# Fitting a helical minibinder to a plasmid stabilisation protein

A binding site that mixes oily and charged side chains poses an awkward chemical problem: a binder has to cover the hydrophobic surface without stranding the polar groups beside it. The target here, a plasmid stabilisation system protein from Flavobacteriales, offered such a site, with leucines and isoleucines set among acids and amides on a mostly helical surface.

Target sequence: MAFEIFQYPEADEDILEAINYYKEISNSAASNFEKQLSKAYDQLERNPFFQIRYDDVRVLPLKKFPYIILFHINEIKKFVYVISVFCTHQNPEKYP

Starting minibinder, 64 residues long: MSSRLRLLLEMMEILRKYGVDSQSMAENILKVLEGKMSSEEIIESLNSPKAKEAFRKLFKKFEQ

Structure prediction before any mutation:
């Protein structure tokens, strides 16, 4: 049974900012970022038990892009809560 | 894929397809996702008739 994904508002901001960043490079870069993000979400729905970074927060890196998804889960309800999607090369003050 | 991510990505695709500047729309997109702006308000903010029509179809699909 697949997990249901919920998002924090901060994650929406992170995703939109990333898409706009890559769109300034090219429409193809933005489209590829969206594709990798979608694949990562498919993985979370199937099996979200990725490495814990701290406490109950887990990480899933995107392929081909320097972004990670921070999330936590409710195993009983089978929920994934995406906290943020941020660039690992960004200013440290933006780290969650 | 979550409904929220799907809605966000579909809005961005429409903006890209019809040449609407997605950076200028960023605040409105976030407000709609957070429930702080209605679908009608963001549709009226678009300056492309084709983008407006595509957004109407998109929101109609998600309201069901």
């Amino acid at each position: 049974m697949a997990f249901e994904i919920f998002q924090y508002p901060e994650a929406d901001e992170d995703i939109l900012e990333a898409i706009n960043y890559y769109k300034e490079i090219s429409n193809s870069a933005a489209s590829n970022f969206e594709k990798q993000l979608s694949k990562a979400y498919d993985q979370l729905e199937r099996n979200p038990f990725f490495q814990i970074r701290y406490d109950d927060v887990r990480v899933l890196p995107l392929k081909k892009f320097p972004y990670i998804i921070l999330f936590h889960i409710n195993e009983i309800k089978k929920f994934v809560y995406v906290i943020s999607v941020f660039c690992t090369h960004q200013n440290p003050e933006k780290y969650p | 894929m979550s409904s929220r991510l799907r809605l966000l990505l579909e809005m961005m695709e429409i903006l890209r397809k019809y040449g609407v500047d997605s950076q200028s729309m960023a605040e409105n997109i976030l407000k709609v996702l957070e429930g702080k702006m209605s679908s009608e308000e963001i549709i009226e903010s678009l300056n492309s008739p084709k983008a407006k029509e595509a957004f109407r179809k998109l929101f109609k699909k998600f309201e069901q």

All structures were computed, and each effect came from comparing predicted interfaces rather than from measurement.

Residues below belong to the binder unless labelled as the target's. In the starting model, helix 1 laid L5, L8 and M12 across target I15, L16, I19, L37 and Y41, while R4 and R16 formed salt bridges with target D12 and E34, respectively. Helix 2 gathered A26, I29 and L30 around target L16. Each variant was built on the baseline, the best design up to that point, and compared with it.

## L5R+A26V+L30K

This variant was predicted to bind far worse, and it could not be placed reliably on the target. L5 had nestled against target I15, L37 and Y41, while A26 and L30 had covered target L16. Putting charges into hydrophobic contacts was a likely cause, though no single mutation could be blamed.

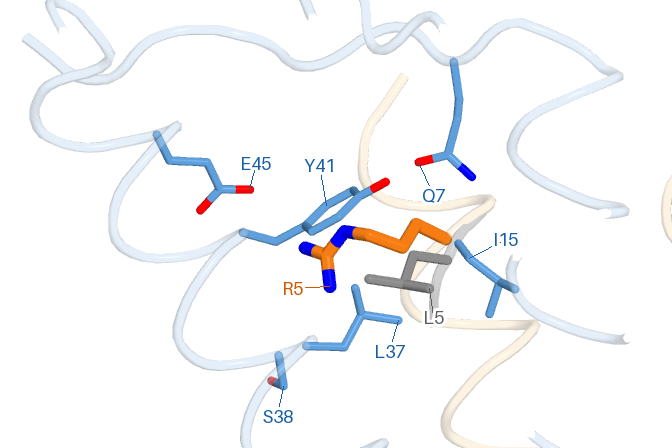
L5R, with the old side chain in gray, the new one in orange and target residues, including I15, L37 and Y41, in blue. In every panel, a dashed line is a polar contact in that particular model; the text counts only contacts that most of the models share.

## S3E+R6K+L30A

Predicted binding was weaker with these mutations. Positions 3 and 6 in helix 1 had no consistent target contact before or after. L30 had spanned target D12, E13 and L16, whereas alanine only grazed that leucine. L8 picked up target L16, but A26 lost it, and the R16 salt bridge disappeared. Shortening residue 30 seemed the likeliest cause.

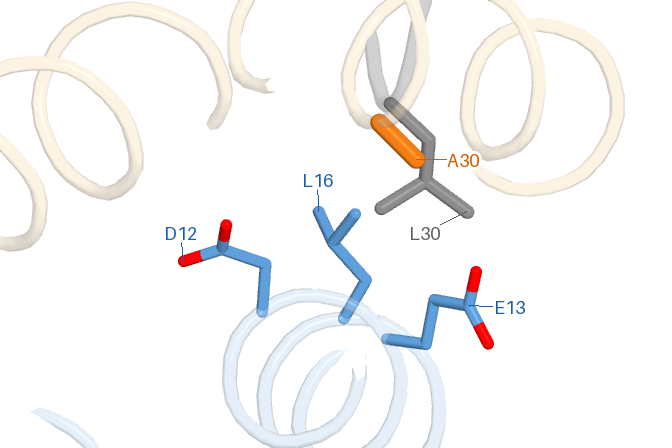
L30A beside target D12, E13 and L16.

## Q23K

The calculation strongly disfavored Q23K. The glutamine, in helix 2, had only brushed target N20, yet lysine left the complex without a dependable arrangement. So light a contact did not explain so large an effect.

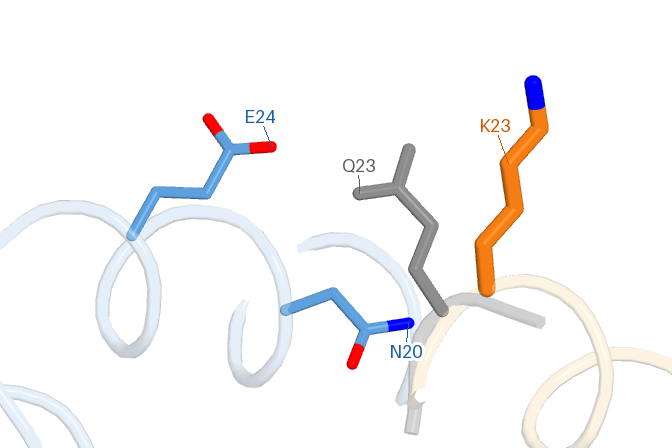
Q23K laid onto the earlier design's pose, near target N20 and E24.

## L8I

L8I was predicted to improve binding and became the baseline. Leucine in helix 1 had rested against target D12 and I15, and isoleucine kept only the former. The S2 hydrogen bond to target Q7 also went, as did the packing of R4 on target D12 and of A26 on target L16. Isoleucine branches closer to the backbone and may have fitted better, but the contacts did not account for the gain.

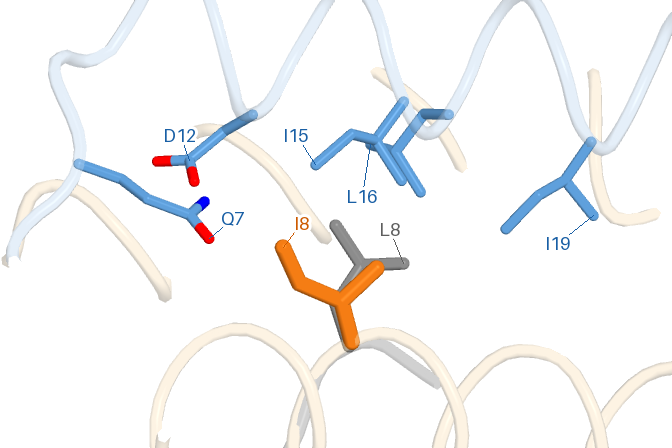
L8I among target Q7, D12, I15, L16 and I19.

## V20L

V20L was predicted to be very damaging. Neither side chain at this loop position held a lasting contact with the target. Elsewhere, however, I8 lost target D12, M12 lost target I19, and S22 lost its hydrogen bond to target N20, while binder E34 came near the like-charged target E13. The larger residue may have shifted how the two helices sat together.

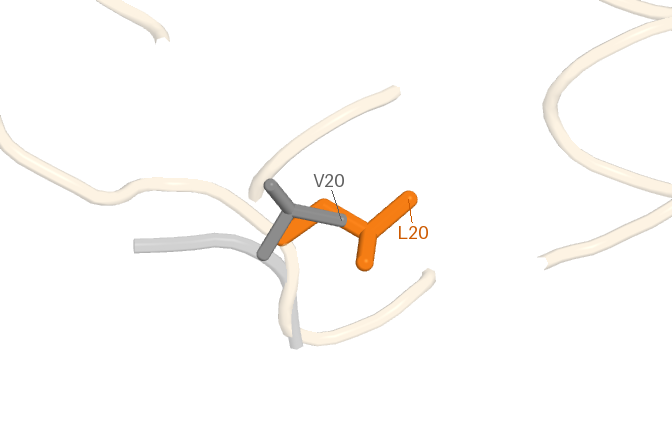
V20L, with no target residue close enough to be drawn.

## A26Y

The A26Y variant was predicted to bind worse. Alanine had lightly touched target L16 and N20, and tyrosine made fuller contact with the leucine. That extra packing did not pay off, perhaps because the ring crowded the space between helix 2 and the target.

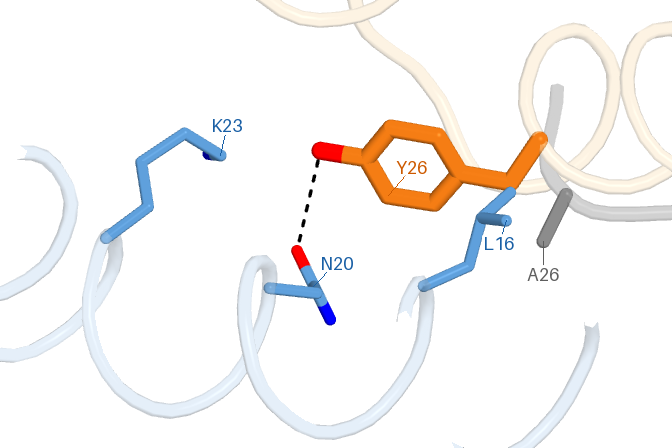
A26Y next to target L16, N20 and K23.

## M1R+L5V+I29V

Together, these mutations were predicted to impair binding severely. M1 had touched target S38 and made a backbone hydrogen bond to target E45, but arginine held neither, and neighbouring S2 lost target I5 and E45. Valine at position 5 kept target Y41 but no longer reached target I15 or L37, while V29 still met target L16. The losses clustered at the N-terminus, pointing to position 1, position 5 or both.

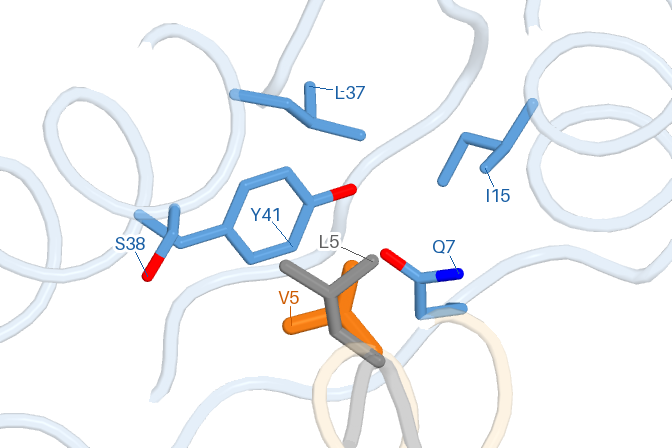
L5V facing target I15, L37 and Y41.

## R16D+V20Q+L33K

Predicted binding was much weaker for this variant, which had no trustworthy docked position. R16 had leaned on target N27 and paired with target E34, so aspartate plausibly turned attraction into repulsion. L33 had packed against target D12, however, and the loop at V20 had already proved sensitive, so any of the mutations could have contributed.

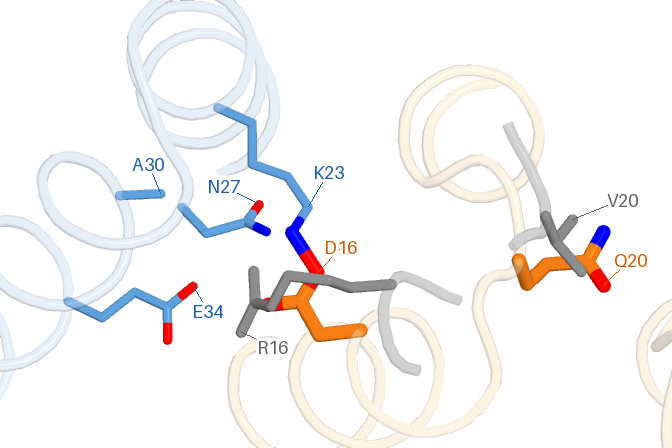
R16D and V20Q with target K23, N27, A30 and E34.

## R4L

R4L was heavily disfavored by the calculation. Arginine, near the start of helix 1, had lain against target Q7 and formed a salt bridge with target D12. With leucine, no convincing complex emerged, probably because a pure hydrocarbon left that carboxylate without a polar partner.

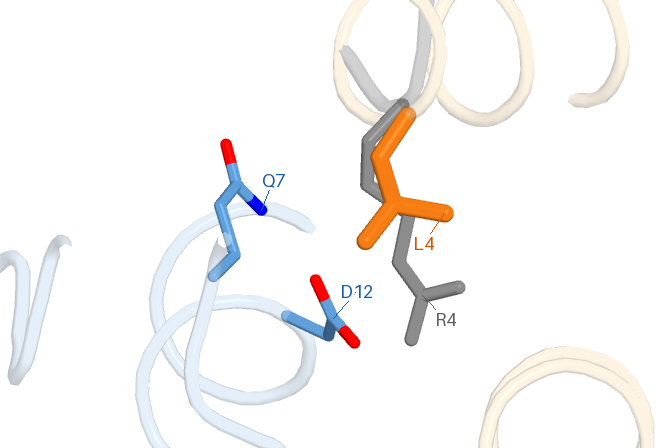
R4L beside target Q7 and D12.

## M12V

M12V was predicted to impair binding. Methionine had stretched from helix 1 onto target L16 and I19, whereas valine only skimmed those residues and target E34. Both side chains are hydrophobic, so the missing property appeared to be reach.

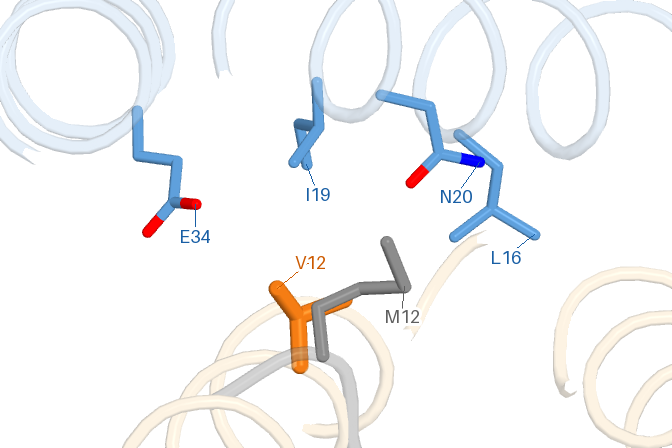
M12V opposite target L16, I19, N20 and E34.

## L9H+M12K+A26S

This combination was predicted to bind much worse, and its placement became uncertain. L9 had packed against target E34, M12 had covered target L16 and I19, and A26 had made only glancing contacts. A lysine charge on the hydrophobic patch was a reasonable suspect, although the variant did not isolate it.

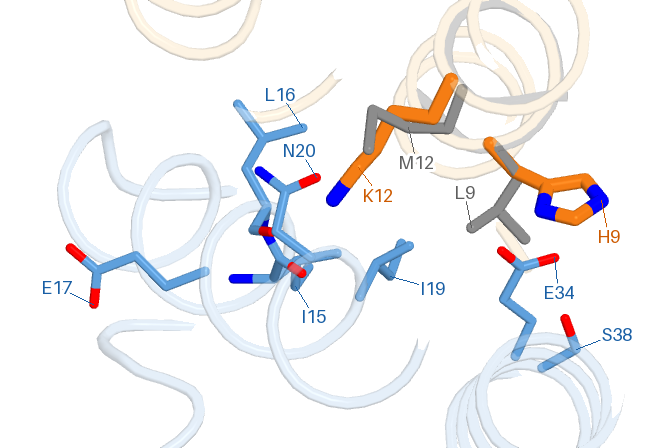
M12K and L9H laid onto the earlier design's pose, with target residues including L16, I19 and E34.

## M1F+L5S+Q23Y

These mutations were predicted to be highly damaging, leaving no reliable binding geometry. M1 had engaged target S38 and E45, and Q23 had rested on target N20. Small, polar serine was probably a poor substitute for L5 against target I15, L37 and Y41, though the new aromatic rings may also have mattered.

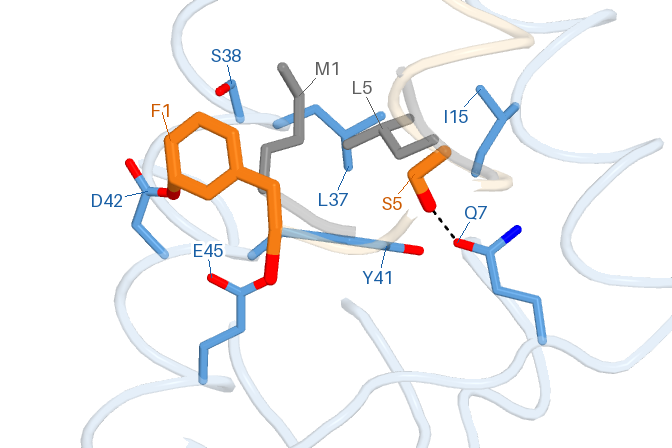
L5S and M1F near target I15, L37, S38, Y41 and E45.

## M1Y

M1Y was predicted to be tolerated, with essentially no change, and was not carried forward. Tyrosine kept the contact with target S38 and the backbone hydrogen bond to target E45, adding another to target D42. Backbone bonds need no particular side chain, which may explain the tolerance, although the earlier variant containing M1R had lost this attachment.

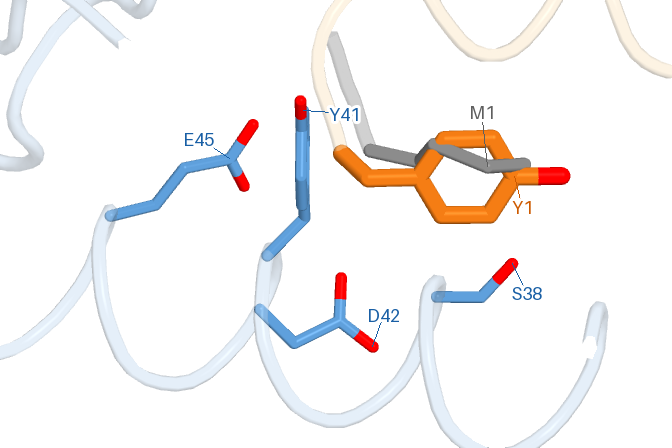
M1Y alongside target S38, Y41, D42 and E45.

## R4H

Predicted binding was stronger with R4H, which joined L8I in the baseline. Histidine replaced the salt bridge to target D12 with a hydrogen bond and direct packing. S2 gave up its backbone bond to target E45 but touched and hydrogen-bonded to target Q7, and I8 gained target I15. Read alongside R4L, this suggested that target D12 needed a polar partner, though not necessarily a salt bridge.

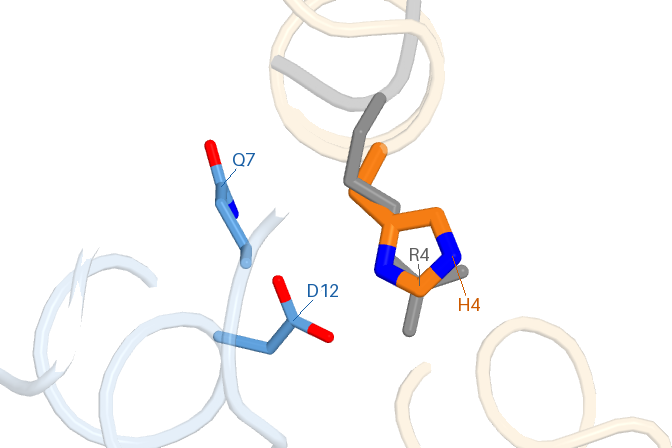
R4H beside target Q7 and D12.

## Q23I

Q23I left predicted binding about the same, so the baseline kept glutamine. Isoleucine gave up a hydrogen bond to target N20 but packed against both that residue and target E24. Meanwhile, A26 gained contact with target L16 as I8 lost it. The hydrogen bond seemed dispensable, or else was offset by the new packing.

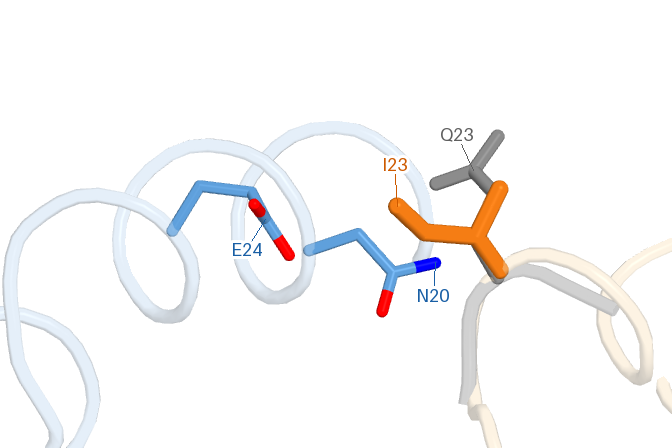
Q23I near target N20 and E24.

## I8L

Restoring leucine at position 8 was predicted to impair binding sharply. In this baseline, isoleucine touched target D12, I15 and L16, whereas leucine retained only target I15. S2 also traded target Q7 for a backbone bond to target E45, and binder E34 approached target E13. Isoleucine had now been favored in two backgrounds, supporting the idea that its shape suited this spot.

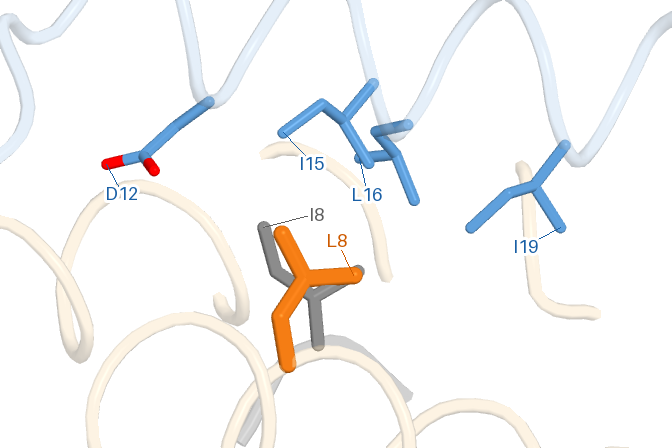
I8L among target D12, I15, L16 and I19.

## Q23K on the R4H+L8I baseline

Q23K was again predicted to bind far worse. Glutamine had packed against and hydrogen-bonded to target N20, while the lysine variant could not be positioned with any certainty. Since isoleucine had shed that bond harmlessly, lysine's charge or length was the more plausible problem. The contacts did not reveal why, especially with acidic target E24 nearby.

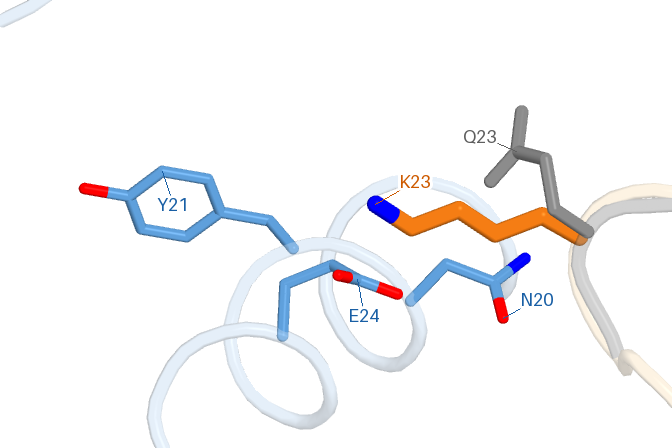
Q23K laid onto the earlier design's pose, near target N20, Y21 and E24.

## L9F+A26S+E34N

The calculation favored this variant, and all three mutations entered the baseline. F9 kept leucine's contact with target E34 and extended to target I19 and L37. S26 formed a hydrogen bond to target N20, which alanine had barely reached. Binder N34 stayed against target P9 while removing a negative charge from beside target D12. Each change made chemical sense, but none could be credited alone.

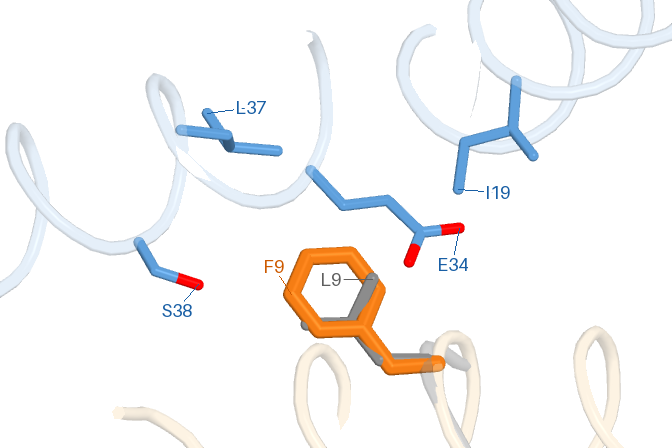
L9F against target I19, E34, L37 and S38.

## The final design: R4H+L8I+L9F+A26S+E34N

The best design carried five mutations and was predicted to bind far better than the starting one, with a confidently modelled interface.

Final sequence: MSSHLRLIFEMMEILRKYGVDSQSMSENILKVLNGKMSSEEIIESLNSPKAKEAFRKLFKKFEQ

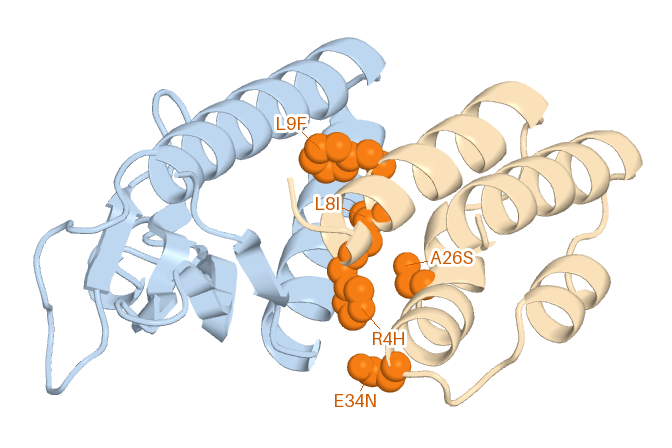
The whole final complex, with the target in pale blue, the binder in pale orange and side chains that differ from the start as orange spheres.

## What this target wanted from a binder

The predictions favored a hydrophobic face on helix 1 with enough reach to cover target I15, L16, I19, L37 and Y41. That meant leucine at position 5, isoleucine over leucine at 8, phenylalanine at 9 and methionine over valine at 12, with I29 and L30 closing over target L16 from helix 2. Single mutations supported the choices at 8 and 12, while the others rested on contacts and combined changes.

Around that core, the calculation favored polar partners: histidine at position 4 for target D12, and serines at 2 for target Q7 and at 22 and 26 for target N20. The best design also placed a neutral amide at 34, near the target's acids, and kept R16 against target K23 and N27. Of these choices, only histidine was tested alone.

The predictions argued against leucine at position 4, a bulky ring at 26 and lysine at 23, and they disfavored every combination that put a charge into the hydrophobic core. They also favored keeping valine at loop position 20, where even a conservative change outside the interface was predicted to weaken binding greatly.